Student: The target is a nucleotidyltransferase domain-containing protein from Cyanobacteriota: MVISSPTTGVPLKAVTTALIEALSLPPQLFLFGSRARGDARPDSDIDLLVLVQQASLSPAERQQILRALRAALRPLQLPVAVDLVVVGHQDAKRLAGSRWHVVARALREGKELYVAN

The starting antibody Fv, numbered sequentially along each chain, is: VH: DVQLQESGPSLVKPSQTLSLTCSVTGDSVTRDQWSWIRKFPGNRLEYMGYVASSGAAYYNPSLKSRISITRDTSKNQYYLDLNSVTTEDTATYYCANLRRNYWGQGTLVTVSA VL: DIVLTQSPATLSVTPGNSVSLSCRASQSINNNFHWYQQKSHESPRLLIKAISTRVSGIPSRFSGSGSGTDFTLSINSVETEDFGMYFCQQVGLFMTTFGGGTKLEIK

Predicted complex (target, then binder):
Amino acid sequence: MVISSPTTGVPLKAVTTALIEALSLPPQLFLFGSRARGDARPDSDIDLLVLVQQASLSPAERQQILRALRAALRPLQLPVAVDLVVVGHQDAKRLAGSRWHVVARALREGKELYVAN
Amino acid sequence: DVQLQESGPSLVKPSQTLSLTCSVTGDSVTRDQWSWIRKFPGNRLEYMGYVASSGAAYYNPSLKSRISITRDTSKNQYYLDLNSVTTEDTATYYCANLRRNYWGQGTLVTVSA
Amino acid sequence: DIVLTQSPATLSVTPGNSVSLSCRASQSINNNFHWYQQKSHESPRLLIKAISTRVSGIPSRFSGSGSGTDFTLSINSVETEDFGMYFCQQVGLFMTTFGGGTKLEIK
């Protein structure tokens, strides 16, 4: 691969494990943005779509999930920011056709992260 | 092989704090989620809460003002503290990792004057 | 929070007969729904995960079905070792809920 690895300078395996273990129902995670496209700088943010198993989320539920995910990342002391976009699976399907929505963009360019082995 | 074992007092007086230890062997308490569940004399199960890999804890709202779940990673143990107990807290207490389907043997705690 | 209501509370059956245990959820749930068995003086044992998937080692006489708010555990040709408590469970974002249980006893 000629382009920069999405793991350059960032322990994506540790991030993936931490986020999957943060919720009682494991989410699907997709890397998107510059690190997925291969045009990231070393100091670029990590953009993650967090697809939860709930169909849709209230604003309060989304905030509760965000707090849990941020708490899970804090011990990793990451050198770059992690931007989290959290969405329910039916909301993601409904938004997937949108031209402008960040969720649709993330689904088109996203690369799934998972713990192998 | 993973084993969870509860330990602590079998008798606690009302208004005191019920404190239990779960000792884990064969896996690390720094990973995944580690729970406490109790079974009342009428055979009803109640999920009490868990400590996550981050060290953050999440509690059943019915217990939130009285419950604390913590861990000691150097001893590979996690703990339940339940404050201000009454006779209604008499139950068999289990430690568990539900995602991995690990259960302790359970310990009966009686709350009595 | 989601409430799980199990019925009947007690079910008396002669070994060899078949039974069905009901669990009703207060809200529609997805496939994060499981069945447990608990015999006297034992820890709960996971029987069926994700509504209908038997855990390895569980006899084929156990089966699970349902969707939405209504779920059923079926036991074909009950054996004497099957007597005990049965609990349904749903897994939420941060909380797990158990049903009130059904006691399966010998008639």
């Amino acid at each position: 691969m000629v382009i920069s690895s999405p793991t350059t300078g960032v322990p994506l395996k540790a991030v993936t494990t931490a986020l999957i273990e943060a919720l009682s129902l494991p989410p699907q995670l997709f890397l998107f943005g510059s690190r997925a496209r291969g045009d990231a700088r070393p100091d670029s943010d990590i953009d993650l779509l967090v697809l939860v198993q709930q169909a849709s989320l209230s604003p309060a539920e989304r905030q509760q999930i965000l707090r849990a995910l941020r708490a899970a990342l804090r011990p990793l002391q990451l050198p770059v920011a992690v931007d989290l976009v959290v969405v329910g699976h039916q909301d993601a399907k409904r938004l997937a056709g949108s031209r402008w929505h960040v969720v649709a963009r993330a689904l088109r360019e996203g690369k799934e992260l998972y713990v192998a082995n | 092989d993973v084993q969870l074992q509860e330990s602590g007092p079998s008798l606690v007086k009302p208004s005191q704090t019920l404190s239990l230890t779960c000792s884990v062997t064969g896996d690390s308490v720094t990973r995944d989620q580690w729970s406490w569940i109790r079974k009342f004399p009428g055979n009803r199960l109640e999920y009490m809460g868990y400590v996550a890999s981050s060290g953050a804890a999440y509690y059943n709202p019915s217990l939130k003002s009285r419950i604390s779940i913590t861990r000691d990673t150097s001893k590979n143990q996690y703990y339940l503290d339940l404050n201000s107990v009454t006779t209604e807290d008499t139950a068999t207490y289990y430690c568990a990792n539900l995602r991995r389907n690990y259960w302790g043997q359970g310990t009966l705690v009686t709350v009595s004057a | 929070d989601i409430v799980l209501t199990q019925s009947p509370a007690t079910l008396s059956v002669t070994p060899g007969n078949s039974v069905s245990l009901s669990c009703r959820a207060s809200q529609s749930i997805n496939n994060n729904f499981h069945w447990y068995q608990q015999k006297s003086h034992e820890s709960p044992r996971l029987l069926i995960k994700a509504i209908s998937t038997r855990v390895s080692g569980i006899p084929s006489r156990f089966s699970g079905s349902g969707s939405g708010t209504d779920f059923t555990l079926s036991i074909n040709s009950v054996e004497t070792e099957d007597f005990g408590m049965y609990f349904c469970q749903q897994v939420g974002l941060f909380m797990t809920t158990f049903g009130g249980g059904t006691k399966l006893e010998i008639k």

Tutor: Every structure and binding effect we discuss is computed, not measured.

Student: Is heavy-chain R99K/light-chain F94S an upgrade over the starting design?

Tutor: No, it's a large predicted downgrade. Heavy-chain Arg99 hydrogen-bonds to the backbone of target Ile20 and Leu23, while light-chain Phe94 rests against target Leu23, Gln64, Ile65 and Ala68. The mutant cannot be placed reliably. Lysine lacks arginine's forked hydrogen-bonding group and serine lacks the ring, so either mutation could be responsible.

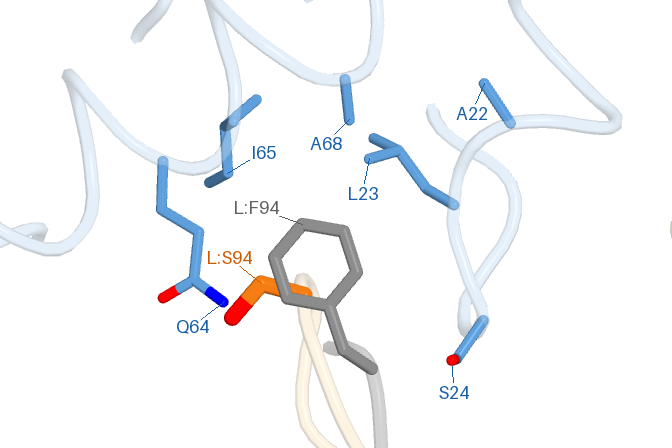
Light-chain F94S near target Leu23, Gln64, Ile65 and Ala68, with the old side chain gray, the new one orange and target residues blue. Throughout, dashed lines are the polar contacts of just the one model drawn; only those that persist from model to model count as bonds in the text.

Student: How does light-chain T53K alter the interaction?

Tutor: It leaves the predicted interaction essentially unaltered. Neither threonine nor lysine keeps a contact with the target from this CDR-L2 position, which probably explains why the added charge matters little. We keep threonine.

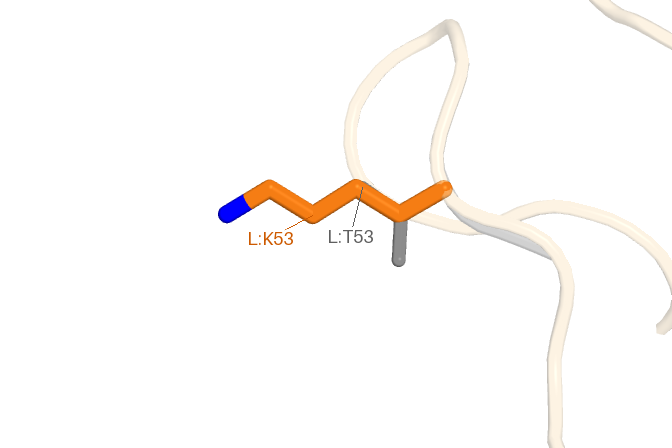
Light-chain T53K, with no target residue close enough to draw.

Student: Is binding lower or higher after light-chain V91T?

Tutor: Much lower, as modelled. Val91 in CDR-L3 sits against target Ser24 and Leu25, and the mutant has no dependable binding position. Threonine is similar in shape, trading a methyl for a hydroxyl, and the contacts don't explain so large a loss in this background.

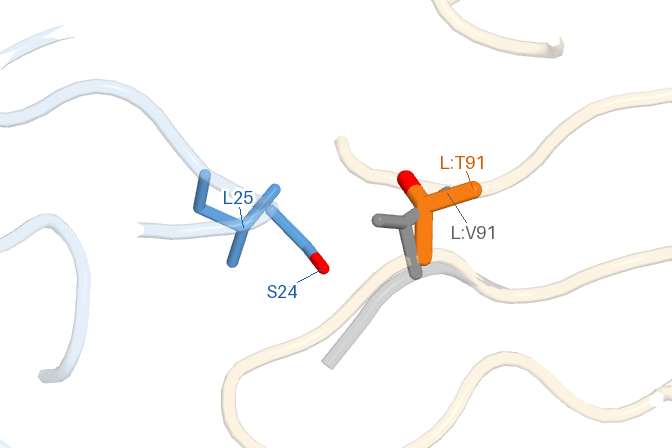
Light-chain V91T laid onto the earlier design's pose, beside target Ser24 and Leu25.

Student: What does heavy-chain S54T/light-chain G92N/L93F do to affinity?

Tutor: Predicted affinity falls sharply. Heavy-chain Ser54 contacts target Ala71. Light-chain Gly92 grazes target Ser24 and Leu25, and its neighbor Leu93 lies against target Gln54 and Ile65 while its backbone hydrogen-bonds to Ser24. Each replacement is bigger, so crowding is plausible, but the new contacts are uncertain.

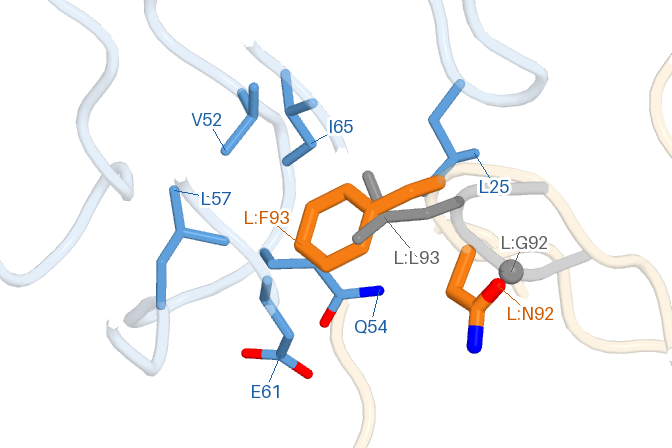
Light-chain G92N/L93F near target Leu25, Gln54, Glu61 and Ile65.

Student: Does heavy-chain Y50I/light-chain N32S/G92E strengthen or weaken the complex?

Tutor: It greatly weakens the modelled complex, leaving no trustworthy arrangement. Light-chain Asn32 normally leans on target Leu25 and hydrogen-bonds to target Gln53, whereas heavy-chain Tyr50 only brushes target Ala22 and Ser24. Serine may be too short, or glutamate may not fit where glycine sits; the effects can't be separated.

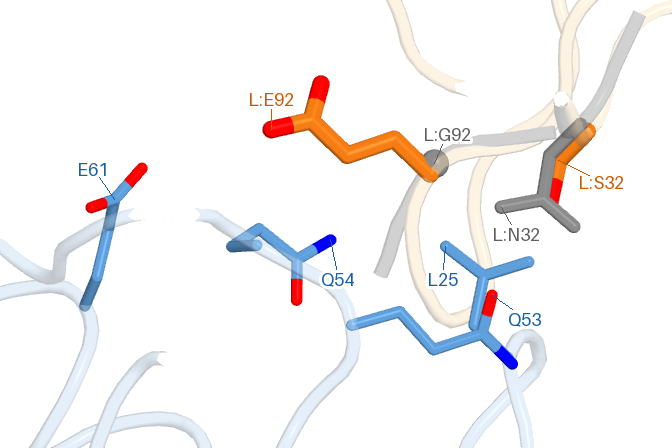
Light-chain N32S/G92E laid onto the earlier design's pose, near target Leu25, Gln53, Gln54 and Glu61.

Student: Is heavy-chain R31W an upgrade?

Tutor: No, it's a predicted downgrade. Arg31 in CDR-H1 forms a salt bridge with target Glu21. Where tryptophan settles is unclear, but it has no positive charge, so losing that pairing is the likely cost.

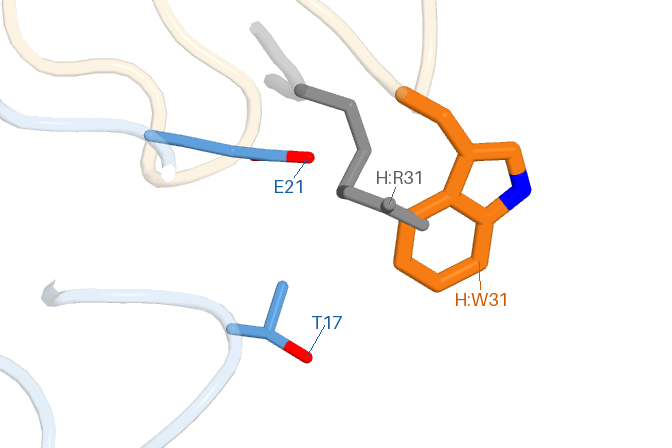
Heavy-chain R31W near target Thr17 and Glu21.

Student: How does light-chain G92I change the interaction?

Tutor: The computed interaction is greatly diminished. Glycine just skims target Ser24 and Leu25, and the isoleucine mutant has no clear placement. A branched side chain may crowd this part of CDR-L3 or disfavor a backbone shape that glycine allows.

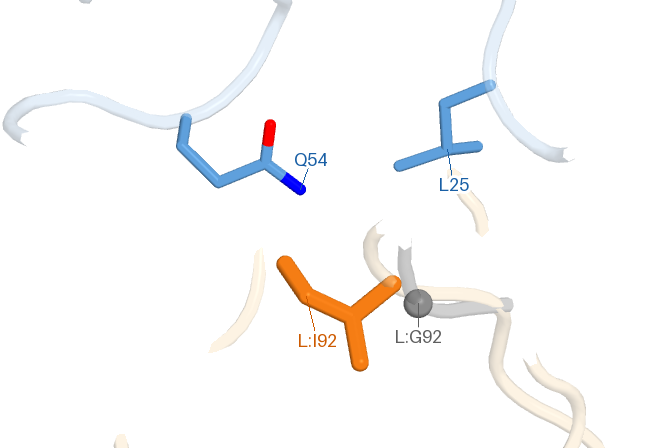
Light-chain G92I laid onto the earlier design's pose, near target Leu25 and Gln54.

Student: Is binding lower or higher with light-chain N31D/V91L/L93D?

Tutor: Predicted binding is far lower. Light-chain Asn31 has no lasting contact, but Val91 and Leu93 both meet the target loop at Ser24, and Leu93 also reaches target Ile65. Putting charged aspartate against that hydrophobic side chain is a likely problem, though the mutant's geometry is unresolved and the other mutations may contribute.

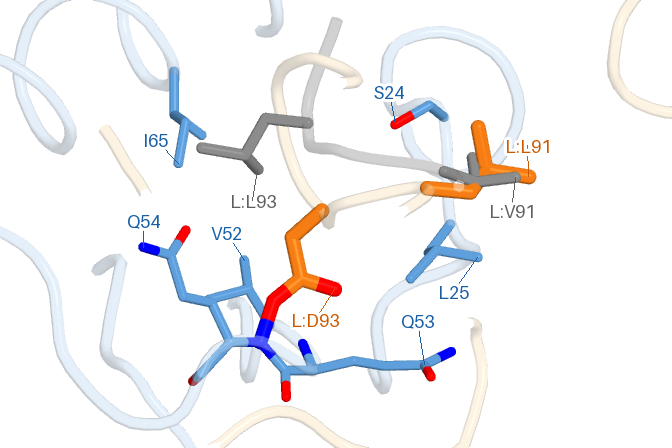
Light-chain V91L/L93D near target Ser24, Leu25, Gln54 and Ile65.

Student: Evaluate the effect of heavy-chain D32N/Y58L/light-chain F94N on affinity.

Tutor: Expected affinity decreases steeply, with no reliable bound structure. Beforehand, heavy-chain Asp32 uses its backbone to hydrogen-bond to target Glu21, and heavy-chain Tyr58 grazes target Ala68. Light-chain Phe94 again gives way to a small polar residue, so lost ring packing against the target helix is a suspect, though not an isolated one.

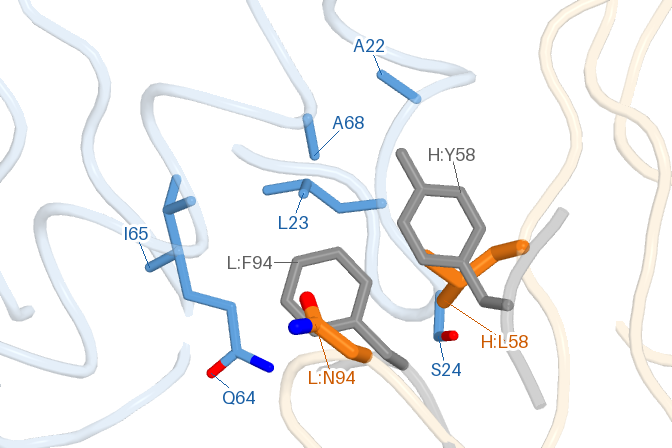
Heavy-chain Y58L/light-chain F94N near target Leu23, Gln64, Ile65 and Ala68.

Student: Does heavy-chain S54M/light-chain N32F strengthen or weaken the complex?

Tutor: It weakens it severely in the prediction. Compact polar residues, facing target Ala71 on the heavy-chain side and target Leu25 and Gln53 on the light-chain side, become bulky and hydrophobic. Their new contacts are uncertain, but either might crowd the interface, and phenylalanine's ring cannot hydrogen-bond like asparagine.

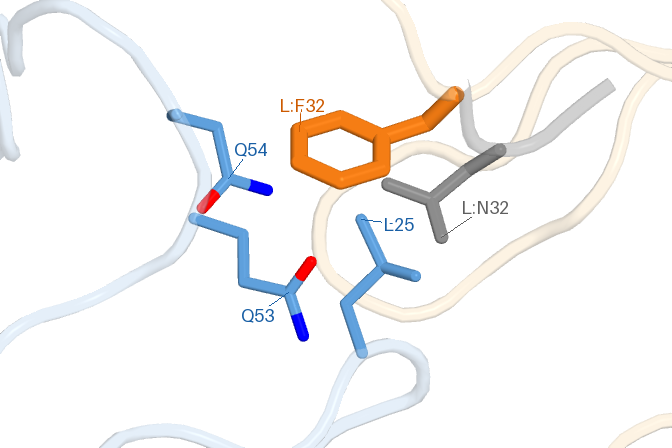
Light-chain N32F near target Leu25, Gln53 and Gln54.

Student: Is heavy-chain A56D/light-chain I29G an upgrade?

Tutor: Yes, it's a predicted upgrade, and it replaces the start as the working design. Heavy-chain Asp56 just reaches target Ala71, where alanine has no stable contact. Light-chain position 29 holds no contact before or after.

Elsewhere, light-chain Leu93 gains packing against target Leu25 and loses a backbone hydrogen bond to target Ser24, while light-chain Phe94 gains one to that serine. The loops may be settling differently, but neither mutation can be credited alone.

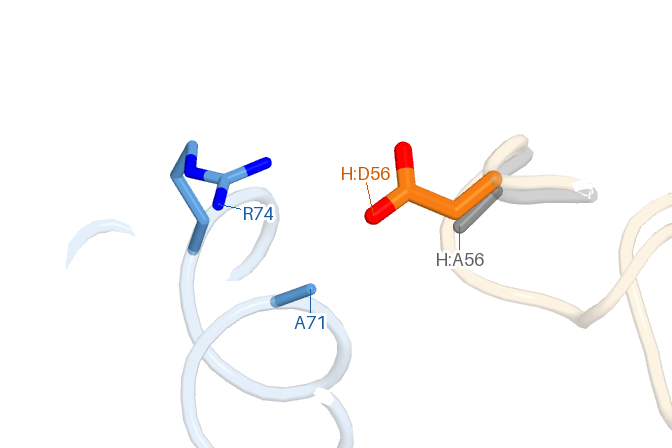
Heavy-chain A56D near target Ala71 and Arg74.

Student: How does heavy-chain D32F/N101D/light-chain V91T alter the interaction?

Tutor: The modelled interaction is enhanced, and all three mutations join the working design. Heavy-chain Phe32 lies against target Glu21 in place of Asp32's backbone hydrogen bond; removing a negative charge beside that glutamate may help. Heavy-chain position 101 stays off the target, and light-chain Thr91 keeps valine's packing with target Ser24 and Leu25.

Heavy-chain Arg31 and light-chain Leu93 gain packing against target Glu21 and Glu61, respectively. Meanwhile, heavy-chain Gln33 loses hydrogen bonds to target Leu23 and Ser24, and Leu93 loses its backbone pairing with Ser24. Since V91T alone fares badly in the starting design, its effect apparently depends on the surrounding sequence.

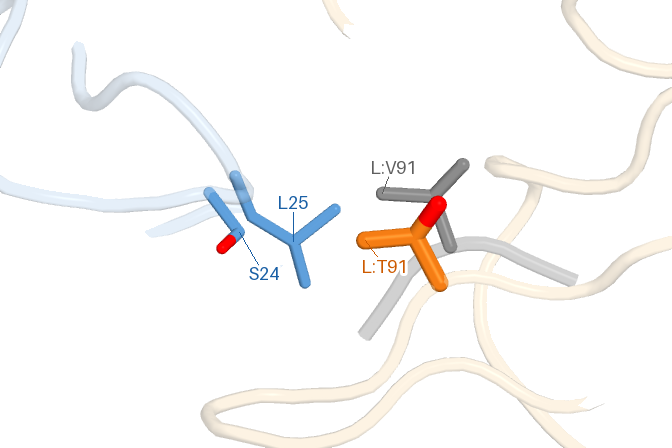
Light-chain V91T beside target Ser24 and Leu25.

Student: Is binding lower or higher after heavy-chain A52S/R99T/light-chain T91W?

Tutor: Far lower, by the computation. Heavy-chain Thr99 loses arginine's hydrogen bonds to the target backbone at Ile20 and Leu23, along with its packing against target Pro26. Heavy-chain Ser52 loses a faint contact with target Ala22, while light-chain Trp91 still meets target Ser24 and Leu25. The missing arginine is the likeliest cause, though it isn't tested alone.

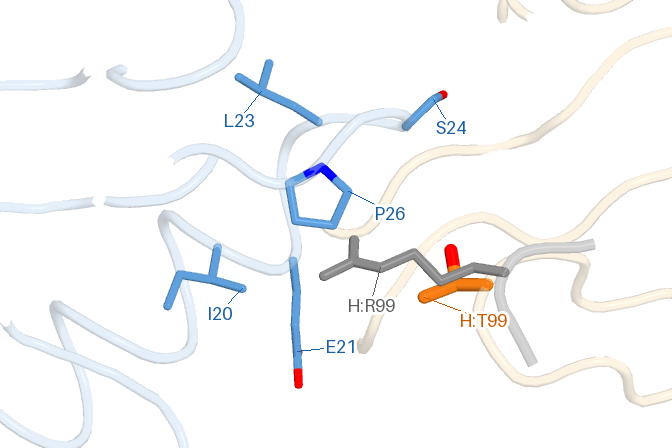
Heavy-chain R99T near target Ile20, Leu23 and Pro26.

Student: What is the effect of heavy-chain S53P on affinity?

Tutor: Computed affinity drops greatly. Ser53 only brushes target Glu21 and Ala22, yet the proline mutant has no convincing fit. Proline restricts the backbone and removes its amide hydrogen, so it may distort CDR-H2.

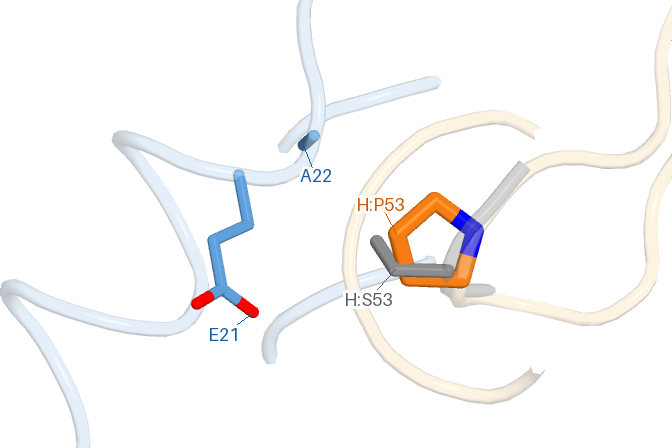
Heavy-chain S53P near target Glu21 and Ala22.

Student: Does light-chain N30S strengthen or weaken the complex?

Tutor: It strengthens the predicted complex, so the working design takes it on. In this background, light-chain Asn30 grazes target Gln53 and Gln54, while serine grazes only Gln53. A smaller polar residue may suit this part of CDR-L1, but those faint contacts don't really explain the gain.

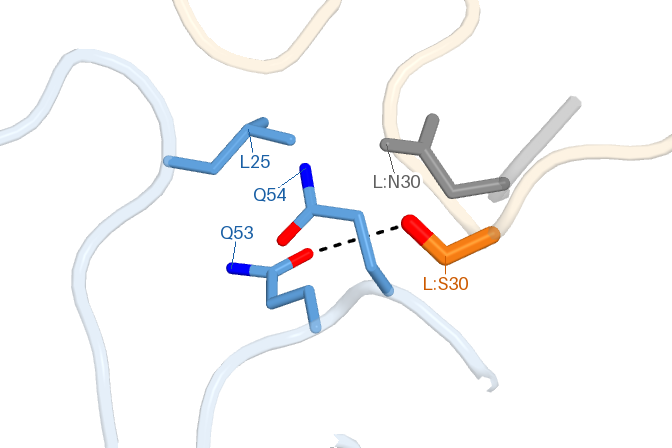
Light-chain N30S near target Leu25, Gln53 and Gln54.

Student: Is heavy-chain R31K an upgrade over the working design?

Tutor: No, it's a large downgrade in expected binding. Heavy-chain Arg31 both rests against target Glu21 and forms a salt bridge with it. Lysine keeps the charge, yet the mutant can't be positioned with confidence. Together with R31W, that suggests arginine's reach and flat, charged tip both matter.

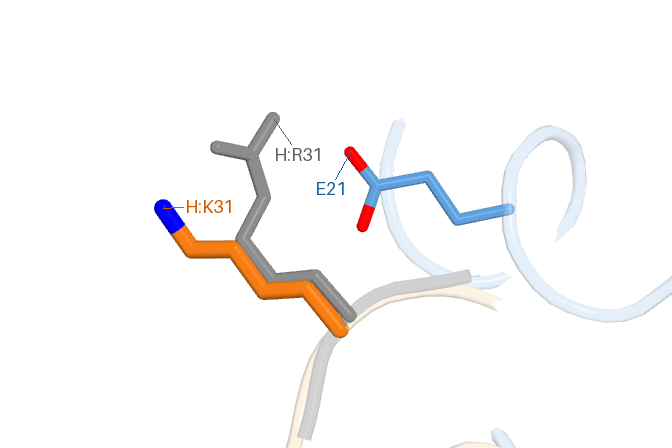
Heavy-chain R31K laid onto the earlier design's pose, beside target Glu21.

Student: How does heavy-chain Q33H/A52Q/light-chain G29D affect the interaction?

Tutor: The predicted interaction is much diminished. Heavy-chain Gln33 hydrogen-bonds to the backbone of target Glu21 and sits against target Ser24; the other two positions have no persistent contact. Histidine may not reproduce glutamine's geometry, but the mutant's placement is uncertain, and the other mutations could disturb their loops.

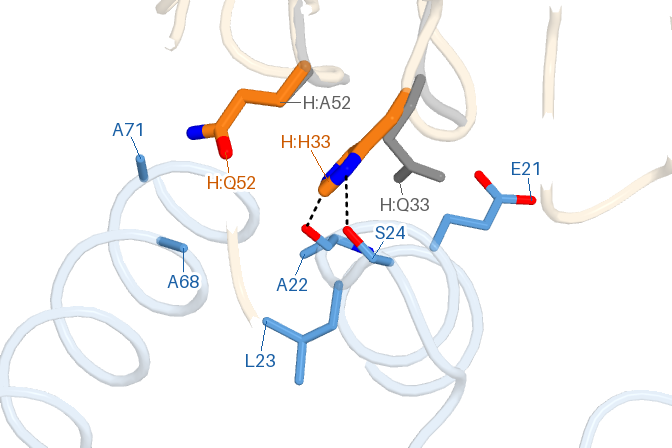
Heavy-chain Q33H/A52Q near target Glu21, Ala22, Ser24 and Ala71.

Student: Is binding lower or higher after heavy-chain Y50N/Y58F/light-chain S30E?

Tutor: Modelled binding is much lower. Light-chain Glu30 trades serine's slight contact with target Gln53 for a hydrogen bond to target His89. However, heavy-chain positions 50 and 58 lose their glancing contacts with target Ser24 and Ala68, respectively, and heavy-chain Gln33 no longer rests against Ser24. The tyrosines may support the interface more than their own contacts suggest.

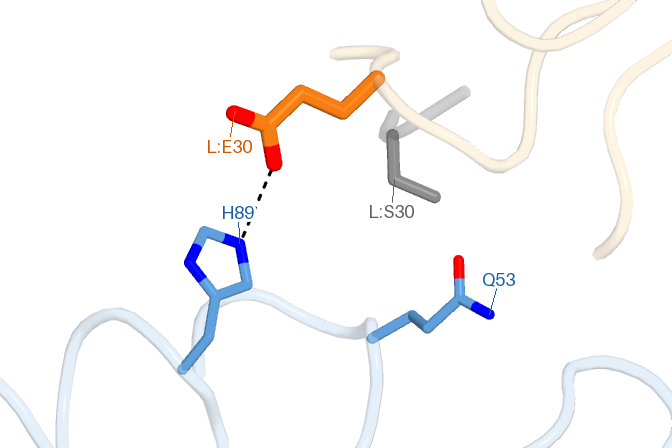
Light-chain S30E near target Gln53 and His89.

Student: Which design is best overall?

Tutor: The one carrying heavy-chain D32F/A56D/N101D and light-chain I29G/N30S/V91T. It has a confidently modelled interface and is predicted to bind far better than the start: VH: DVQLQESGPSLVKPSQTLSLTCSVTGDSVTRFQWSWIRKFPGNRLEYMGYVASSGDAYYNPSLKSRISITRDTSKNQYYLDLNSVTTEDTATYYCANLRRDYWGQGTLVTVSA VL: DIVLTQSPATLSVTPGNSVSLSCRASQSGSNNFHWYQQKSHESPRLLIKAISTRVSGIPSRFSGSGSGTDFTLSINSVETEDFGMYFCQQTGLFMTTFGGGTKLEIK

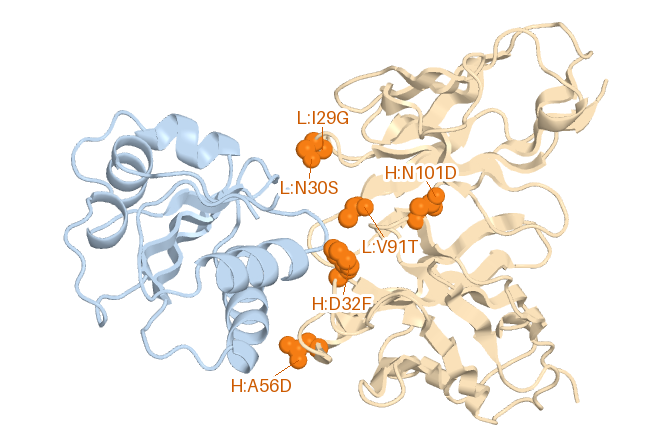
The whole final complex, with the target pale blue, the binder pale orange and side chains that differ from the start as orange spheres.

Student: What does this target want from a binder?

Tutor: The predictions favor a grip on the target from Ile20 to Pro26, where a helix runs into a loop. On the heavy chain, that means arginine at 31 to pair with target Glu21, with Phe32 alongside, and the long hydrogen-bond donors Gln33 and Arg99 reaching the target backbone. Small heavy-chain Ser54 meets target Ala71.

On the light chain, they favor hydrophobic Leu93 and Phe94 against the target helix around Ile65, compact Asn32 and Thr91 against target Leu25, glycine at 92 and serine at 30. Thr91 is favored only in company with the other retained mutations.

They argue against replacing heavy-chain Arg31, even with lysine, putting proline at heavy-chain 53, or adding bulk at light-chain 92. On evidence from combined mutations only, they also disfavor polar residues at light-chain 93 and 94, and losing heavy-chain Arg99, Gln33, Tyr50 or Tyr58.